Shaping an antibody to H/ACA ribonucleoprotein complex subunit 2

This site on H/ACA ribonucleoprotein complex subunit 2 mixes charged side chains, many of them acidic, with leucines and phenylalanines. A binder must cover the greasy groups while leaving the charges and exposed backbone either in water or paired with suitable partners. No binding has been measured here, and every structure and outcome comes from computational prediction.

The target sequence is: MRYSNDTDCNSKIFPLAEKELQNKLIEFVQQAQQNGFVKKGANEATKALNRGKADIVIIAADTKPIEIVLHLPILCEDKNVPYVFVGSKAALGRACGVSRDVIAVAIINDKGKSAPSVETMKDEIEKLLF

The starting antibody Fv is: VH: QVQLQQSGADLVRPGASVKLSCTASGFTLTRNYIHWVKQRPEQGLEWIGRINAGNGKTKYAPKFQDKATLTADTSSNTAYLQLSSLTSEDTAVYYCGRNRQVASWGQGTTLTVSS VL: DIVMTQSQKLMSTSVGDRVSITCKASQIVGSYLAWYQQKPGQSPKPLIYLASNRNTGVPDRFTGSGSGTDFTLTINNVQSDDLADYFCLQADSNPYTFGAGTKLELK

Predicted structure:
């Protein structure tokens, strides 16, 4: 008998941040937003990735349908940009300072400057890939 | 199919160097972190390090920093582990692996260092 | 280096049983804990990442739990195919370190 890789939705959500890391990521997004380093939304994240401006991409795992964000992991891998799923689009929205859900964000670099603590957060996300 | 194919078993003399290979098929190496692990029966599994094959950046366990060199060749879709100044302690099975949604590990390379 | 202790080297079980394999870290590793399965002559296979998340293709009878220093891999409804060595790994601090393993065998 072998493991079955059935086509359930959980196999599409990888890597998923655990509760402690999700809290760190939400705080990081809030801080990056306050300093002007966040692009909100799947389309804006896509543009940032294509322009080489994205340092990190964070994606909401409760996006319905999930397929509308599944191009982001592929694009992040092509651009060699760290990415991670968090559980709640509502929490991402609040972290960005908006009252709506946000299904994805990109943490950007701007004019040679990076968001505070971005290198520490890249290291945290790398641990998920092992 | 997604695979990592490792080079065959090798028998080498103490003091030599060896370069073990790990070739990807079914995916592009540059989109991946490639990890290397050493396994010995009595010492178990040891993480050697990893390479970001897209930019060549490496991270090593301190124990292996002067022993191992990780490289990647994007044109051949192959990652390499070079081990230098071989001793009997380097006799082991060496694995390469990636962790994506479909995790893939190579079949392992047995290295024997013997006089 | 963080020492990962799997206190039981060998566990005997029967098909259909529930087993729990433990792993204890010598210092806090948060949730940066993975579980690997290895069968004789095969490479390690990832089972669990971040203490509790199943890797792709891992049946839901495998459950990871714990945080901080104390972690458990639980296998419900053990199948004959689950007979293997199981290793924990911490990825909080360099060097990443494995436990010595727990072998699961049939009675």
């Amino acid at each position: 008998m072998r493991y079955s890789n059935d086509t359930d939705c959980n196999s599409k959500i990888f890597p998923l941040a655990e509760k402690e890391l999700q809290n760190k990521l939400i705080e990081f997004v809030q801080q990056a937003q306050q300093n002007g380093f966040v692009k909100k939304g799947a389309n804006e994240a896509t543009k940032a990735l294509n322009r080489g401006k994205a340092d990190i991409v964070i994606i909401a795992a409760d996006t319905k349908p999930i397929e509308i964000v599944l191009h982001l992991p592929i694009l992040c891998e092509d651009k060699n940009v760290p990415y991670v799923f968090v559980g709640s689009k509502a929490a991402l929205g609040r972290a960005c300072g908006v009252s709506r859900d946000v299904i994805a964000v990109a943490i950007i670099n701007d004019k040679g400057k990076s968001a505070p603590s971005v290198e520490t957060m890249k290291d945290e996300i790398e641990k998920l890939l092992f | 199919q997604v695979q990592l194919q490792q080079s065959g078993a090798d028998l080498v003399r103490p003091g030599a160097s060896v370069k073990l290979s790990c070739t990807a098929s079914g995916f592009t190496l540059t989109r991946n972190y490639i990890h290397w692990v050493k396994q010995r029966p009595e010492q178990g599994l040891e993480w050697i390090g990893r390479i970001n094959a897209g930019n060549g950046k490496t991270k090593y366990a301190p124990k292996f920093q002067d022993k191992a060199t990780l490289t990647a060749d994007t044109s051949s879709n192959t990652a390499y582990l070079q081990l230098s100044s071989l001793t009997s302690e380097d006799t082991a099975v060496y694995y390469c692996g990636r962790n994506r949604q479909v995790a893939s590990w190579g079949q392992g390379t047995t290295l024997t260092v013997s006089s | 280096d963080i020492v990962m202790t799997q206190s039981q080297k060998l566990m005997s079980t029967s098909v259909g049983d529930r087993v729990s394999i433990t792993c204890k870290a010598s210092q806090i590793v948060g949730s940066y804990l993975a579980w690997y399965q290895q069968k004789p002559g095969q490479s390690p296979k990832p089972l669990i990442y971040l203490a509790s998340n199943r890797n792709t293709g891992v049946p839901d009878r495998f459950t990871g739990s714990g945080s901080g220093t104390d972690f458990t891999l639980t296998i419900n409804n053990v199948q004959s195919d689950d007979l293997a060595d199981y290793f924990c790994l911490q990825a909080d601090s360099n060097p990443y370190t494995f436990g010595a393993g727990t072998k699961l065998e049939l009675k």

Residues are numbered sequentially along each chain, with no antibody numbering scheme. Binder residues are labelled heavy-chain or light-chain, and unlabelled residues belong to the target. At the start, the heavy chain meets E77, D78, N80 and E126, the light chain runs along F14 to E18, and both surround the terminal F130. Each variant is built on and compared with the template, meaning the best design so far.

The light-chain A91E variant is predicted to bind the target far less tightly than the template. This alanine, in CDR-L3, only grazes K127 and F130, and with glutamate the model finds no reliable placement for the binder. Pairing with K127 might look possible, but the cost of burying a carboxylate beside a phenyl ring plausibly dominates. The alanine stays.

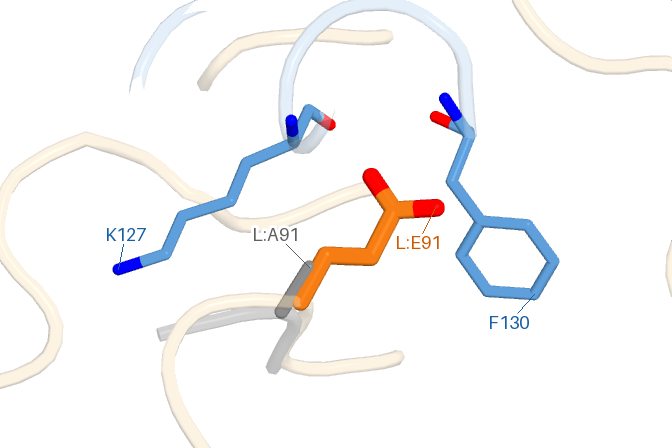
Light-chain A91E is overlaid on the template's pose near K127 and F130, with the old side chain gray, the new one orange and target residues blue. In every panel, a dashed line is a polar contact in that particular model; only those that persist from model to model count as bonds in the text.

Should heavy-chain Q101I, light-chain N55Y and light-chain Y96F be made together, recognition is predicted to deteriorate. In the template, heavy-chain Q101 rests against F14, light-chain N55 brushes it, and light-chain Y96 lies against F130. The variant has no trustworthy pose, so we cannot tell which replacement does the harm, and none is kept.

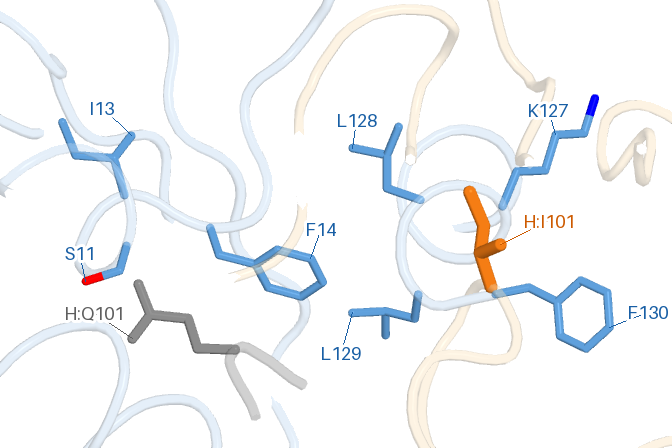
Heavy-chain Q101I is overlaid on the template's pose, with S11, I13, F14 and K127 through F130.

The heavy-chain R31N variant is expected to bind worse. The CDR-H1 arginine lies against E77 and D78 and forms a salt bridge with D78. The variant's placement is uncertain, but a short, neutral asparagine presumably serves this acidic patch less well. The arginine is retained.

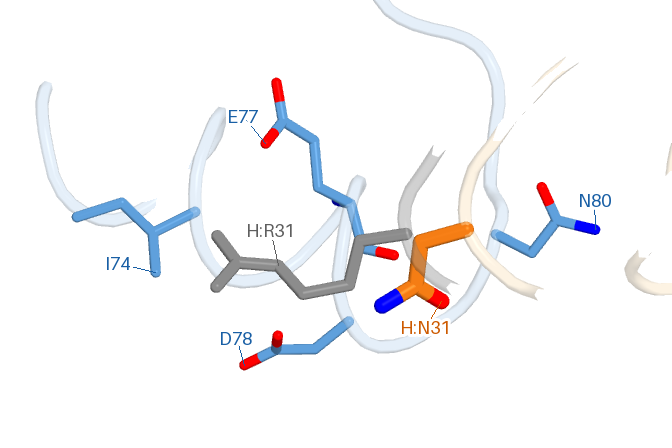
Heavy-chain R31N is shown with I74, E77, D78 and N80.

Combining heavy-chain R100W, heavy-chain A103S and light-chain S31G leaves a much weaker predicted binder. Heavy-chain R100 makes a salt bridge with E77, light-chain S31 hydrogen-bonds to E18, and heavy-chain A103 has no consistent target contact. No dependable pose emerges. Removing polar partners from these glutamates could explain the loss, though the individual effects cannot be separated. The template is unchanged.

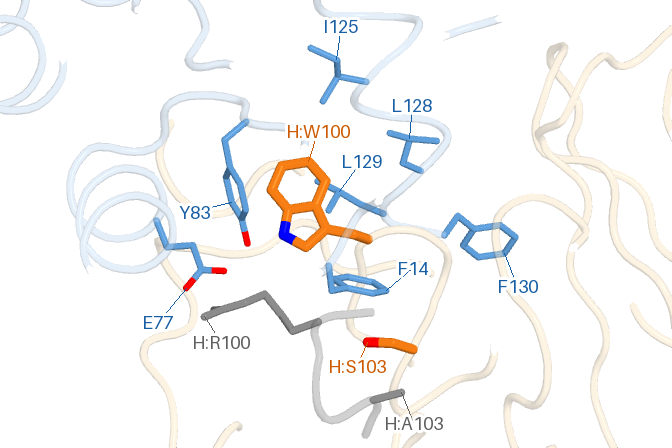
Heavy-chain R100W and A103S are overlaid on the template's pose, with F14, E77, Y83, I125 and L128 through F130.

If the binder is given light-chain A91L, it is predicted to bind much better. Leucine settles against F130, which alanine hardly reaches. Elsewhere, light-chain Y36 gains a hydrogen bond to the F130 backbone, heavy-chain R50 packs against E126, and heavy-chain R100 against L129. The salt bridges from heavy-chain R100 to E77 and light-chain D92 to K127 disappear, which suggests that seating the phenylalanine well is worth more than those charge pairs. This variant becomes the template.

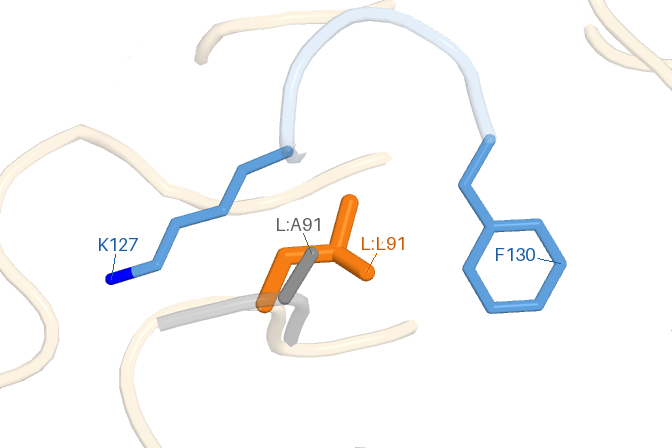
Light-chain A91L is shown with K127 and F130.

The heavy-chain N99W variant is computed to bind far less tightly than this template. The CDR-H3 asparagine touches L129 and F130 and hydrogen-bonds to the F130 backbone, whereas the tryptophan variant cannot be placed with confidence. An indole probably crowds the end of the target chain and cannot reproduce that bond. The asparagine remains.

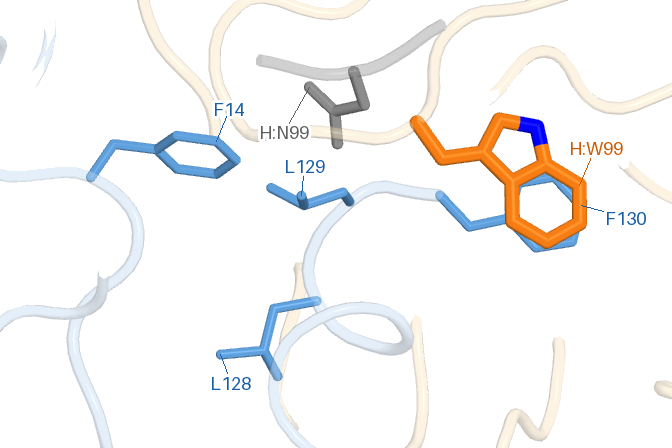
Heavy-chain N99W is overlaid on the template's pose, with F14, L128, L129 and F130.

Should heavy-chain H35I, heavy-chain Q101N and light-chain L50Q be made together, recognition is expected to improve. Heavy-chain I35 contacts F130 as the histidine does, and heavy-chain N101 rests on F14 in place of the glutamine's hydrogen bond to the K12 backbone. In CDR-L2, light-chain Q50 gives up the leucine's contact with A17, keeps those with E18 and L128, and adds a hydrogen bond to the E18 backbone. Around F130, heavy-chain R50 moves in while heavy-chain N99, heavy-chain W105 and light-chain L89 lose their packing. The new backbone bond and a less polar neighbour for F130 may both help, but no replacement can be credited alone. All three enter the template.

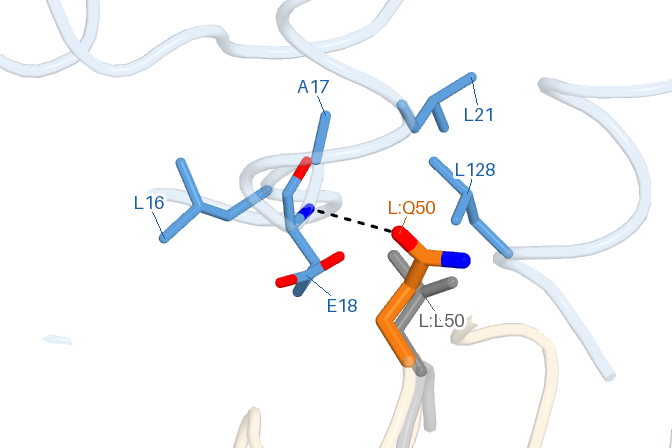
Light-chain L50Q is shown with L16, A17, E18, L21 and L128.

The heavy-chain R100L variant is predicted to bind worse. Arginine spans E77 and L129, while leucine reaches only L129, and the bond from light-chain Y36 to the F130 backbone also goes. Even without its earlier salt bridge, arginine seems useful for its length, and perhaps for its charge near E77. It is kept.

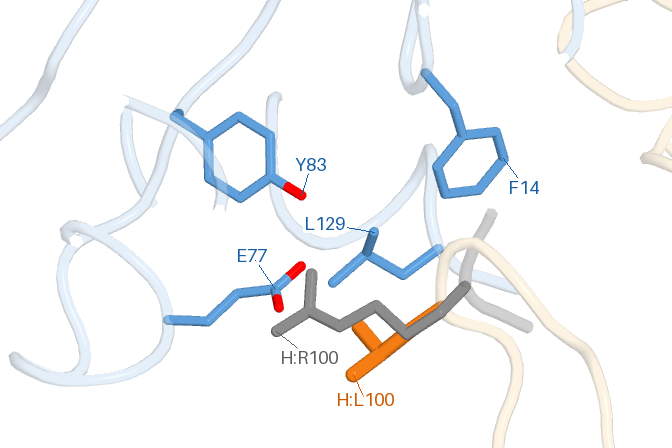
Heavy-chain R100L is shown with F14, E77, Y83 and L129.

Light-chain L91G leaves the antibody a weaker binder in the model. Leucine packs against F130 and hydrogen-bonds to K127 through its own backbone, but glycine merely skims K127. Heavy-chain K59 also loses a salt bridge with D123, and light-chain S31 a backbone bond to E20. Removing the side chain probably opens a gap beside F130 and loosens the loop, so leucine stays.

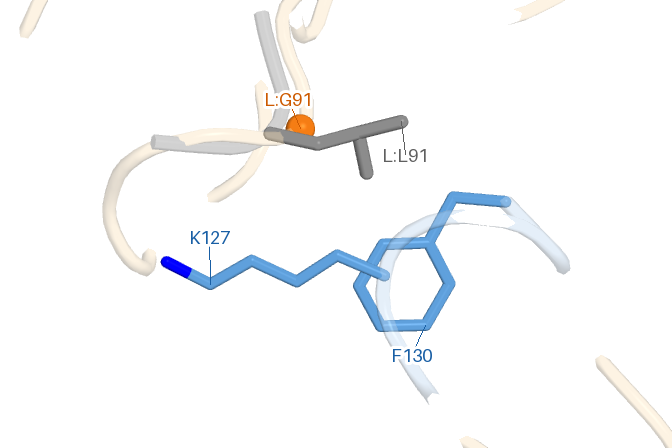
Light-chain L91G is shown with K127 and F130.

If the binder is given light-chain N55H, it is expected to bind better. Asparagine at this CDR-L2 position scarcely meets F14, whereas histidine packs against it, and light-chain Q50 gains contact with L21. The flat imidazole plausibly covers the phenyl ring better while remaining comfortable in water. The earlier tyrosine here came with other replacements, so it cannot tell us whether other rings would serve. Histidine joins the template.

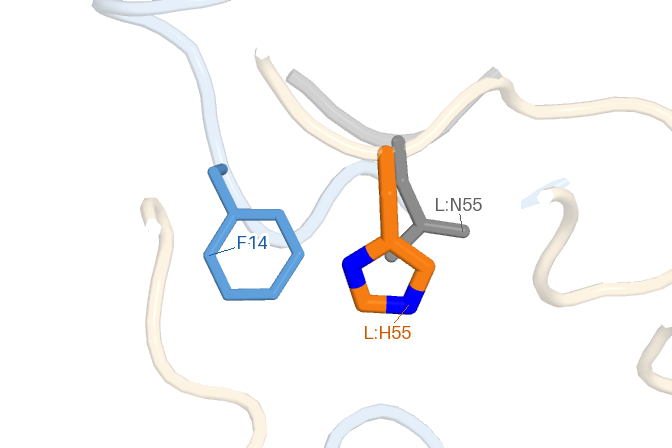
Light-chain N55H is shown with F14.

The light-chain L91Y variant is predicted to bind far less tightly than the template. Tyrosine packs against K127 and F130 but lacks the leucine's backbone bond to K127, and the surroundings rearrange. Heavy-chain Y33 loses its packing on E126 and F130, and heavy-chain W47 trades packing on F130 for a bond to its backbone. Heavy-chain R50 gains a bond to the E126 backbone, and heavy-chain N99 regains packing on F130. These exchanges do not fully explain so large a drop, though the rigid ring may push F130 out of its preferred seat. Leucine, which is retained, appears to offer the best size and character of the residues tried here.

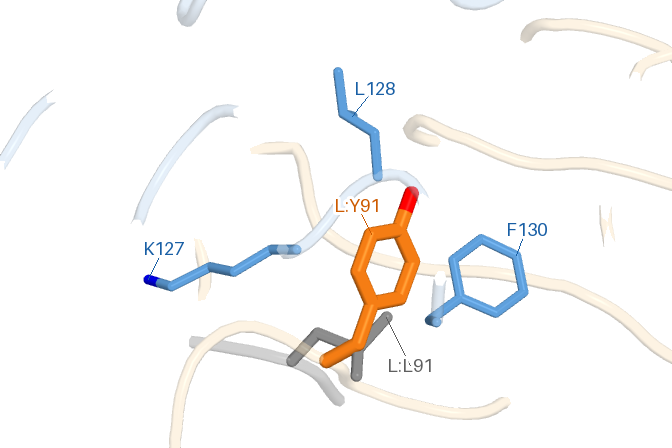
Light-chain L91Y is shown with K127, L128 and F130.

Should heavy-chain N52D be made, predicted recognition deteriorates. The CDR-H2 asparagine hydrogen-bonds to N80, while aspartate makes only glancing contact. The shapes are nearly identical, so the likely causes are the lost amide donor and a new negative charge near an acidic surface. The template keeps asparagine.

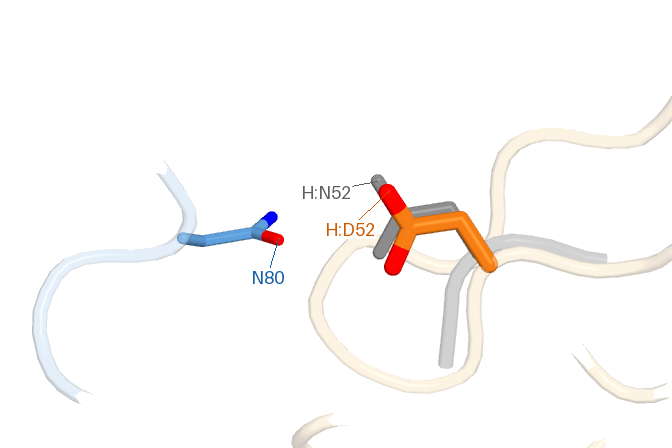
Heavy-chain N52D is shown with N80.

The heavy-chain Y33K variant is expected to bind about equally well. Tyrosine hydrogen-bonds to E126 and lies across E126, L129 and F130. Lysine contacts only E126, with which it forms a salt bridge, and heavy-chain R50 also gains packing there. The charge pair seems to offset the lost nonpolar contact, and with no clear gain the tyrosine stays.

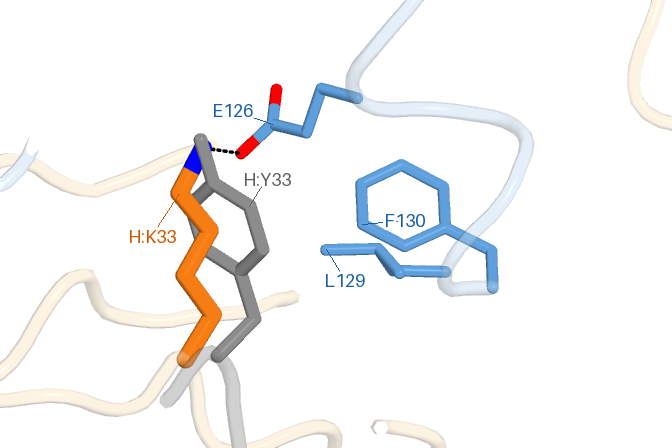
Heavy-chain Y33K is shown with E126, L129 and F130.

Heavy-chain N99A leaves a weaker predicted binder. Alanine fits against L129 and F130 but lacks the asparagine's hydrogen bonds to their backbone, and heavy-chain R31 loses contact with E77. Taken with the tryptophan result, this suggests that the position needs a compact polar group. The replacement is set aside.

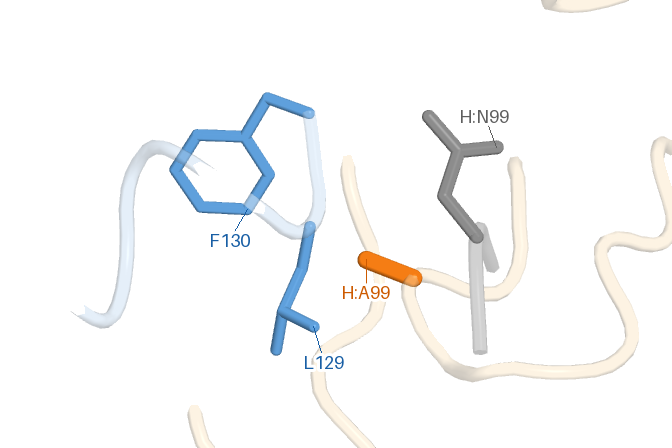
Heavy-chain N99A is shown with L129 and F130.

The best design overall carries heavy-chain H35I and Q101N with light-chain L50Q, N55H and A91L. It has a confidently modelled interface and is predicted to bind far better than the starting antibody.

Its sequence is: VH: QVQLQQSGADLVRPGASVKLSCTASGFTLTRNYIIWVKQRPEQGLEWIGRINAGNGKTKYAPKFQDKATLTADTSSNTAYLQLSSLTSEDTAVYYCGRNRNVASWGQGTTLTVSS VL: DIVMTQSQKLMSTSVGDRVSITCKASQIVGSYLAWYQQKPGQSPKPLIYQASNRHTGVPDRFTGSGSGTDFTLTINNVQSDDLADYFCLQLDSNPYTFGAGTKLELK

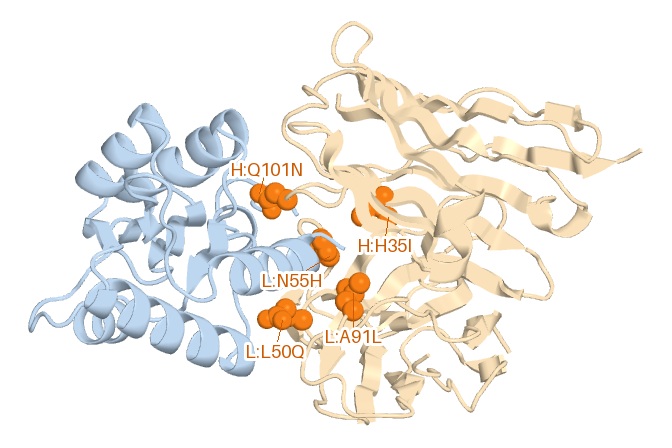
The final complex shows the target in pale blue, the binder in pale orange and the side chains that differ from the start as orange spheres.

The predictions favor, above all, a close-fitting pocket for F130. Light-chain 91 does best with a medium-sized aliphatic side chain, leucine, in a lining shared with heavy-chain Y33, I35, W47 and R50 and light-chain Y96. The neighbouring target backbone wants hydrogen-bond partners, supplied by heavy-chain N99 and light-chain Y36. On the light-chain flank, the model favors histidine at position 55 against F14, while light-chain Y49, Q50 and N53 bond to the backbone of L16 and E18, although the glutamine's benefit is never isolated. On the heavy-chain flank, it favors arginines at 31 and 100 facing E77 and D78, an amide at 52 for N80, and tyrosine or lysine at 33 for E126. The changes to avoid are an acid, a bulky ring or a very small residue at light-chain 91, a bulky or nonpolar residue at heavy-chain 99, an acid at heavy-chain 52, and short, neutral substitutes for the arginines at heavy-chain 31 and 100.